# Mutating an antibody Fv against hydroxyacylglutathione hydrolase GloC

A loop phenylalanine near the C-terminus marks this site on the target, hydroxyacylglutathione hydrolase GloC from Clostridiaceae. All three heavy-chain CDRs of the starting Fv touch it. The structures and effects on binding described here are computed estimates, not measurements.

Target: MKMSVIQAGAYMTNCYMIIDENTNESIVIDPGDAPDALLKAFKATKTKLSFILLTHGHADHTAAVSEFKKEFGVDVYMNEDDSKLINSGEYMFGTTSENATKCVSDGDELQFGDIKIKCIKTPGHTPGGMCYLIGNCLFSGDTLFNSSIGRTDFPGGNFQTLIDAIKNKLMKLDENIVVYPGHGEKTTIGYEKTHNPFI

Starting Fv: VH: QVQLVQSGAEVKKPGASVKVSCKASGYTFTYYYMNWMRQAPGQGLEWMGWIFAYTDKTTYADKFQGRVTFTLDTSISTAYMELSRLRSDDTAVYYCARGIIGAPGGRIIDIWGQGTLVTVSS VL: DVVMTQSPLSLPVTLGQPASISCRSSQSFLNGYEISFLHWYLQKPGQSPQLLIYELSNRASGVPDRFSGSGSGTDFTLKISRVEAEDVGVYYCMQMRDHRATFGQGTKLEIK

Modelled complex:
Amino acid sequence: MKMSVIQAGAYMTNCYMIIDENTNESIVIDPGDAPDALLKAFKATKTKLSFILLTHGHADHTAAVSEFKKEFGVDVYMNEDDSKLINSGEYMFGTTSENATKCVSDGDELQFGDIKIKCIKTPGHTPGGMCYLIGNCLFSGDTLFNSSIGRTDFPGGNFQTLIDAIKNKLMKLDENIVVYPGHGEKTTIGYEKTHNPFI
Amino acid sequence: QVQLVQSGAEVKKPGASVKVSCKASGYTFTYYYMNWMRQAPGQGLEWMGWIFAYTDKTTYADKFQGRVTFTLDTSISTAYMELSRLRSDDTAVYYCARGIIGAPGGRIIDIWGQGTLVTVSS
Amino acid sequence: DVVMTQSPLSLPVTLGQPASISCRSSQSFLNGYEISFLHWYLQKPGQSPQLLIYELSNRASGVPDRFSGSGSGTDFTLKISRVEAEDVGVYYCMQMRDHRATFGQGTKLEIK
Repeated sequence: MKMSVIQAGAYMTNCYMIIDENTNESIVIDPGDAPDALLKAFKATKTKLSFILLTHGHADHTAAVSEFKKEFGVDVYMNEDDSKLINSGEYMFGTTSENATKCVSDGDELQFGDIKIKCIKTPGHTPGGMCYLIGNCLFSGDTLFNSSIGRTDFPGGNFQTLIDAIKNKLMKLDENIVVYPGHGEKTTIGYEKTHNPFI
Repeated sequence: QVQLVQSGAEVKKPGASVKVSCKASGYTFTYYYMNWMRQAPGQGLEWMGWIFAYTDKTTYADKFQGRVTFTLDTSISTAYMELSRLRSDDTAVYYCARGIIGAPGGRIIDIWGQGTLVTVSS
Repeated sequence: DVVMTQSPLSLPVTLGQPASISCRSSQSFLNGYEISFLHWYLQKPGQSPQLLIYELSNRASGVPDRFSGSGSGTDFTLKISRVEAEDVGVYYCMQMRDHRATFGQGTKLEIK
């Protein structure tokens, strides 16, 4: 498995491009802005895009989705609760052209090439926040950051819901799992268990 | 309306302790930080540390470690700062201020109390 | 600790003219979402500090659009496009890297 990170937009959103080196199939997680730059970077991988994953429905994680859909014609996955908020035009959420074409739920498994993806629903930053576990890598979106957690004061956010999701689902994972957040530097489950001031 | 109301001015002698209260209203107290700052007469702002109401976890600025204690009474939405072994250079206005989680995972101090003057003189 | 250094410390300005306040950090803010850690406050005479600009460039509620923030790395700037009488006070930059805050020394803005 090979991974690239491209930061995009005013909030430096981490867009992850993940490649199965054996099959040359790939996915994109949170194409958040700068569609021309992200498309150029993706095309340089010379891989077949299988689908797009969204950790949540906020605009800074979705803003280049429509250009990727148009270019590659692939499905876009997100949790239904955030997809509904996009359709209703909710503040801070993306537009309908950026919305999912398919939904994922807690416990679902996706696959591209030979690589399996475990979907973990972690509401609280948004009602439909998702983390994606791929091998030993957890793509946490805006649920868990290095030494921080997602804010919960936007529509659909709830602090207690987020804390419960982190403690009951993420802190139960293997301590060596590497967390790749929606913003900022990577961390590990083990580090956050002992050093995160919010947990 | 979010509001932080602090206890009244105090006059203390060197070696004593002071405990300043900060009563919060208009928001869910346990979901936010409380920061403490001070400002000596004619001087700039100095951060003393914070307490997170949900976890009771504290962080103290190095300068105050060992002399300052932050506590909470969540039943009355009130934060406390206690500073011990007072010196004349502890004379300052002490502020509480609410901290929120910013995007993307940053921190913001957004609402300040009115300040509490603590005078330390012999 | 990250040291924040402001300049100038005293800023006399003619009404209606622009003003610019510089803030420099002792360490570079090049990691990830570093802009999330830099904020500006205004303390008007006799008042508590109030949030002016959060996360580098976002105006707090009720702050006029003549205020703007920018910067990167170690160098950050607050600009006022047209100074008004109500802008008098002391301006502070503040950072909160690693959950530990430090303030600049303050810049006193006065009307000439």

Numbering is sequential along each chain. Binder residues are labelled heavy or light; all others belong to the target.

## Trial 1: heavy T55F

Heavy T55 in CDR-H2 rests against target F198. Our calculations indicate that phenylalanine here strongly disfavors complex formation. No reliable pose emerges, possibly because the ring cannot fit where threonine sits.

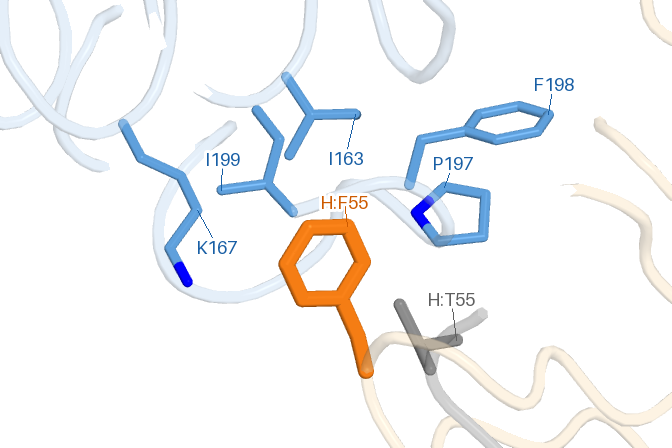
Heavy T55F near target P197, F198 and I199, with the old side chain gray, the new one orange and target residues blue. Here and below, any dashes link polar atoms that lie close in one sampled model; the text goes by what most predictions agree on, which may be fewer bonds.

## Trial 2: heavy Y31W

Heavy Y31 in CDR-H1 lies against target F159. Our model suggests that tryptophan enhances recognition of the target, and this variant becomes the running best. The indole keeps the F159 contact and also reaches Q160, so its broader face probably covers more of this helix.

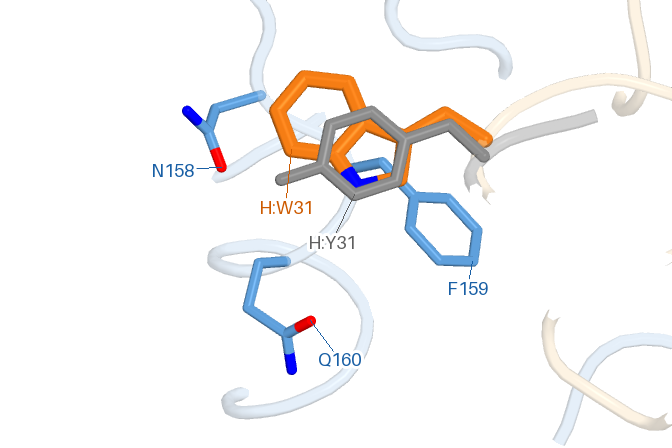
Heavy Y31W beside target N158, F159 and Q160.

## Trial 3: heavy G102W

Heavy G102 in CDR-H3 only grazes target R151. Introducing tryptophan is predicted to lower affinity sharply. The complex cannot be modelled with confidence, and the loop may need glycine's small size or backbone freedom.

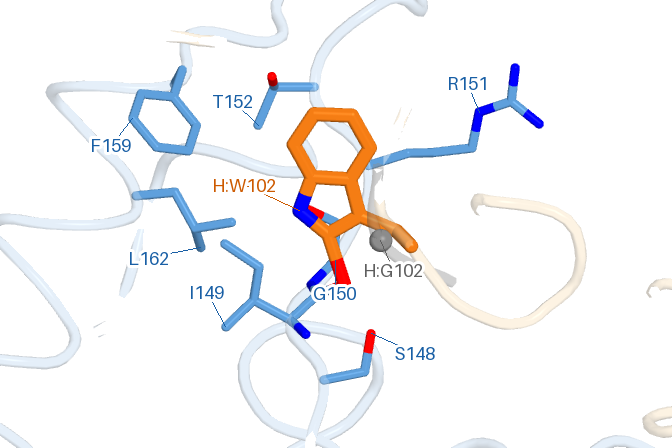
Heavy G102W with target I149, G150, R151 and F159.

## Trial 4: heavy T55A

In the running best, heavy T55 touches target F198 and hydrogen-bonds to the P197 backbone. The alanine variant is expected to bind less avidly. Alanine still meets F198 but has no hydroxyl for the hydrogen bond, which may explain the loss.

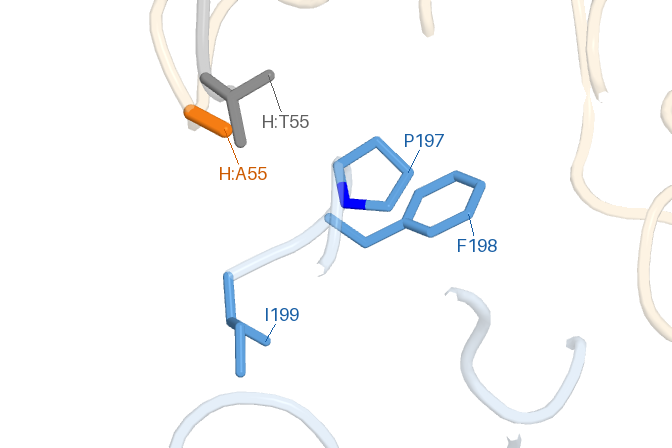
Heavy T55A beside target P197, F198 and I199.

## Trial 5: heavy I101L

Heavy I101 in CDR-H3 nestles among target I149, F159 and F198. With leucine, the binder is predicted to hold the target less firmly. Leucine keeps I149 and F198 but trades F159 for R151, suggesting that isoleucine's branching better fits this hydrophobic patch.

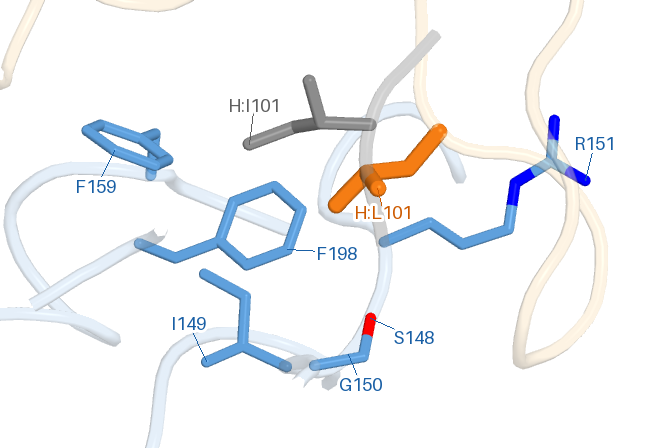
Heavy I101L among target I149, R151, F159 and F198.

## Trial 6: heavy G99E

Heavy G99 in CDR-H3 makes no consistent target contact. With the running best as the baseline, glutamate lowers computed affinity. It finds no steady partner either, and the pose shifts. Heavy T55 loses its contacts with P197 and F198, and heavy K57 stops resting on P197. Heavy Y33 gains a hydrogen bond to the P197 backbone and heavy Y54 one to Q160, apparently too little to compensate.

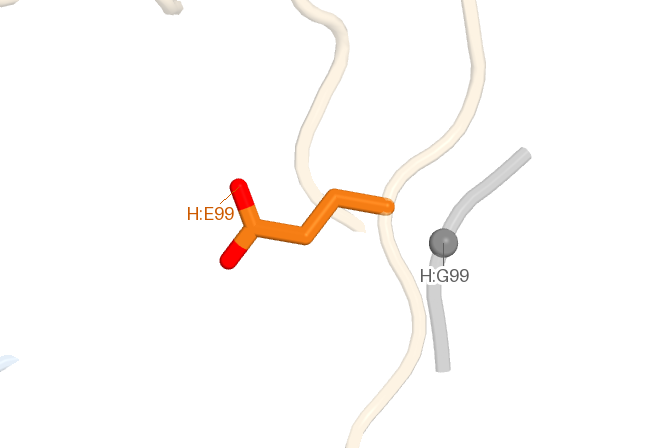
Heavy G99E, with no target residue close enough to draw.

## Trial 7: heavy T55W

Tryptophan replaces heavy T55, which bonds to the target P197 backbone and touches F198. Our calculations indicate that the mutation strongly disfavors complex formation. As with phenylalanine, no dependable pose results, which points to a space too tight for aromatic rings.

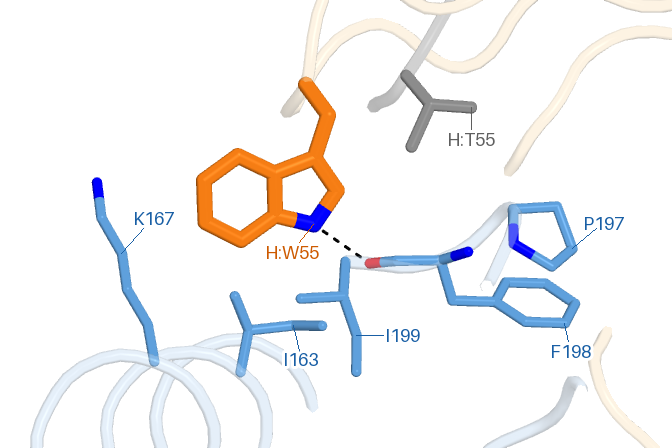
Heavy T55W near target I163, K167, P197 and F198.

## Trial 8: light S36K

Light S36 in CDR-L1 has no stable contact with the target. Our model suggests that lysine improves recognition, and the mutation is carried forward. The longer side chain reaches target Y11, whose ring could suit both its methylenes and its positive charge. This apparently outweighs the loss of the bond between heavy T55 and P197.

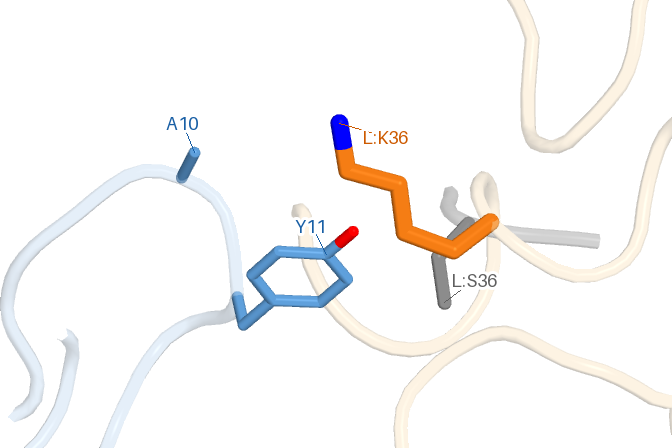
Light S36K beside target A10 and Y11.

## Trial 9: heavy G105Y

Heavy G105 in CDR-H3 brushes target Y11 and R151. Introducing tyrosine lowers predicted affinity. The new residue lies against Y11 and hydrogen-bonds to its backbone, but light K36 loses its own contact there. The two side chains seem to compete for Y11.

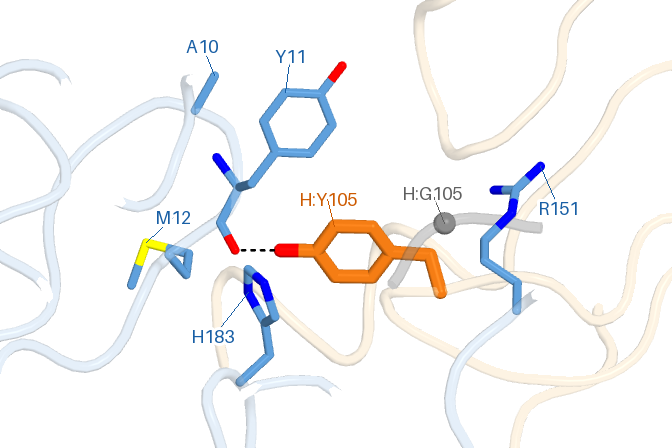
Heavy G105Y with target Y11, M12, R151 and H183.

## Trial 10: light Y33E

Light Y33 in CDR-L1 covers target H183 and G184. The glutamate variant is expected to bind less avidly than the running best. Glutamate makes no lasting contact, so the lost aromatic packing is a likely cause. Heavy-chain contacts also rearrange: heavy T55 regains its P197 bond, for example, while heavy A103 lets go of F145 and I149.

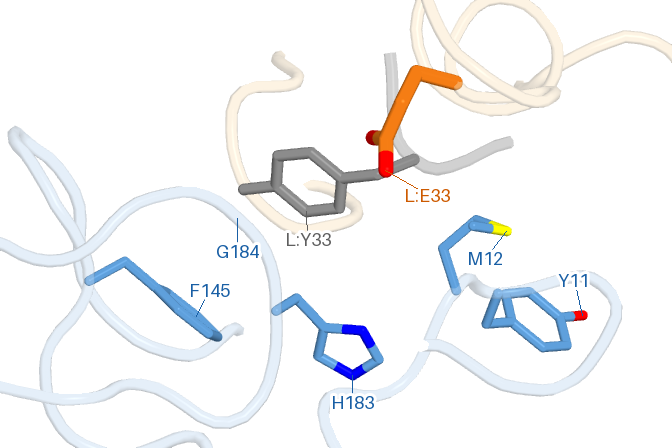
Light Y33E near target Y11, H183 and G184.

## Trial 11: heavy R107N

Heavy R107 in CDR-H3 hydrogen-bonds to target S148. With asparagine, the binder is predicted to hold the target much more firmly, making this the running best.

Asparagine itself has no steady target contact. Elsewhere, heavy W31 picks up Q160, and heavy T55 bonds to the P197 backbone and touches I199. Heavy A103 gives up F145 and its backbone bonds to I149 and R151. Removing a long, charged side chain may let the other heavy loops settle closer, though the contacts do not fully explain so large a gain.

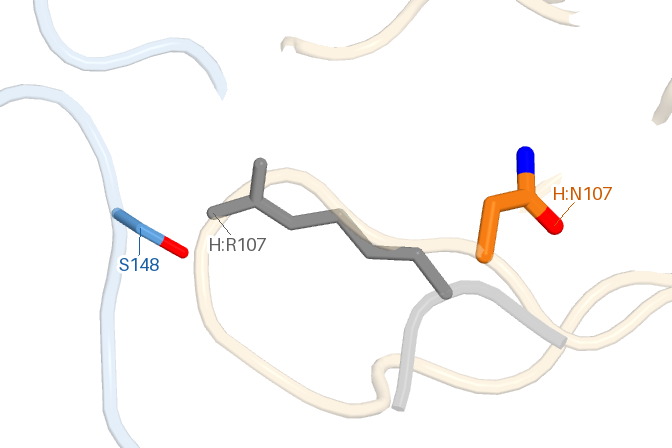
Heavy R107N beside target S148.

## Trial 12: heavy F52Y

Heavy F52 in CDR-H2 contacts target F159 and F198. Relative to the running best, tyrosine greatly lowers modelled affinity. Both ring contacts persist, but heavy K57 loses its hydrogen bonds to the N196 and I199 backbone. The added hydroxyl may sit poorly in this nonpolar cluster and disturb the loop.

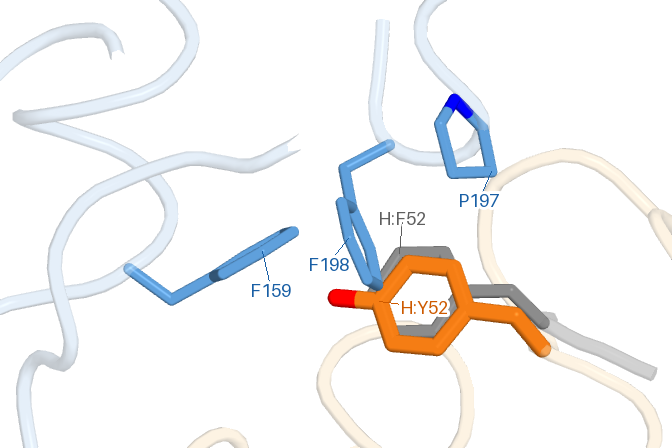
Heavy F52Y with target F159, P197 and F198.

## Trial 13: heavy T30K

Heavy T30 in CDR-H1 makes only glancing contact with target F159. Our calculations indicate that lysine is roughly neutral toward complex formation, so threonine stays. Lysine likewise just skims F159, and the position is probably too peripheral for the change to matter.

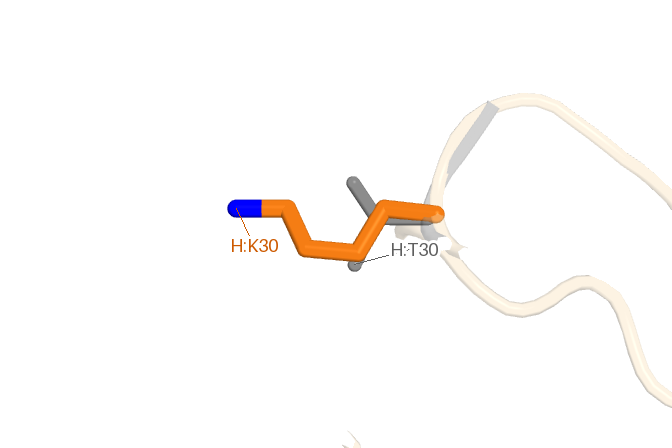
Heavy T30K, with no target residue near enough to show.

## Trial 14: light E55Y

Light E55 in CDR-L2 forms a salt bridge with target R151. Our model suggests that tyrosine severely hinders recognition. It lies against Y11 instead, the pose moves, and heavy K57 loses its bonds to N196 and I199. New contacts from light Y33 to G184 and light N58 to Y11 apparently cannot replace those bonds and the charge pair.

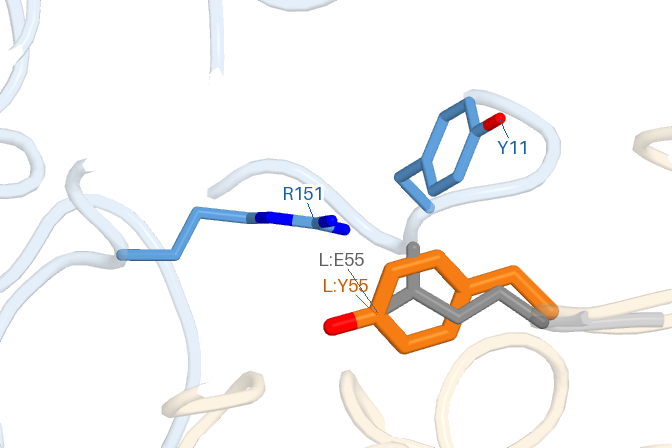
Light E55Y with target Y11 and R151, the old binder laid onto the new pose.

## Trial 15: heavy I101G

Heavy I101 now touches target I149, R151, F159 and F198. Introducing glycine is predicted to reduce affinity steeply. No trustworthy pose remains, presumably because removing the side chain hollows out the hydrophobic centre of the interface.

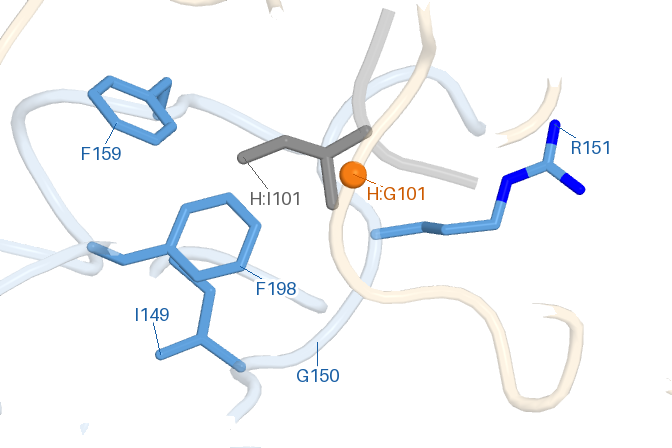
Heavy I101G among target I149, R151, F159 and F198.

## Trial 16: light N31L

Light N31 in CDR-L1 rests on target M12. The leucine variant is expected to bind about as well as the running best and is not kept. Leucine scarcely reaches M12, so its extra hydrophobicity seems to go unused.

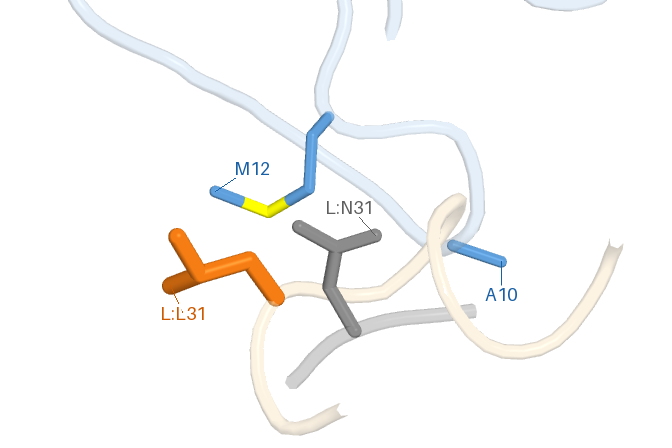
Light N31L beside target A10 and M12.

## The final design

The best design overall comes from trial 11 and carries heavy Y31W, heavy R107N and light S36K. It is predicted to bind far better than the starting Fv, with a confidently modelled interface.

Final Fv: VH: QVQLVQSGAEVKKPGASVKVSCKASGYTFTWYYMNWMRQAPGQGLEWMGWIFAYTDKTTYADKFQGRVTFTLDTSISTAYMELSRLRSDDTAVYYCARGIIGAPGGNIIDIWGQGTLVTVSS VL: DVVMTQSPLSLPVTLGQPASISCRSSQSFLNGYEIKFLHWYLQKPGQSPQLLIYELSNRASGVPDRFSGSGSGTDFTLKISRVEAEDVGVYYCMQMRDHRATFGQGTKLEIK

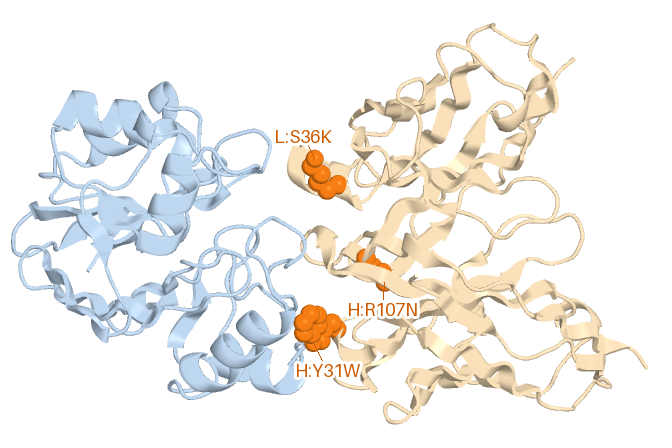
The final complex, with the target pale blue, the binder pale orange and side chains that differ from the start as orange spheres.

## What this target wants

The predictions favor a closely fitted nonpolar core against target F159 and F198: isoleucine at heavy 101 and phenylalanine at heavy 52, with tryptophan at heavy 31 extending over F159 and Q160. Beside this core, the small hydroxyl-bearing heavy T55 and the longer heavy K57 hydrogen-bond to the target's C-terminal backbone.

On the light chain, they favor glutamate at light 55 to pair with R151, tyrosine at light 33 against H183, and lysine at light 36 to reach Y11. At heavy 107, asparagine is preferred to arginine even though it gives up a direct hydrogen bond.

The predictions argue against aromatic rings or alanine at heavy 55, a hydroxyl at heavy 52, and reshaping or removing the heavy 101 side chain. They also discourage giving up the light E55 charge or the light Y33 ring, and putting large side chains in place of heavy G99, G102 or G105.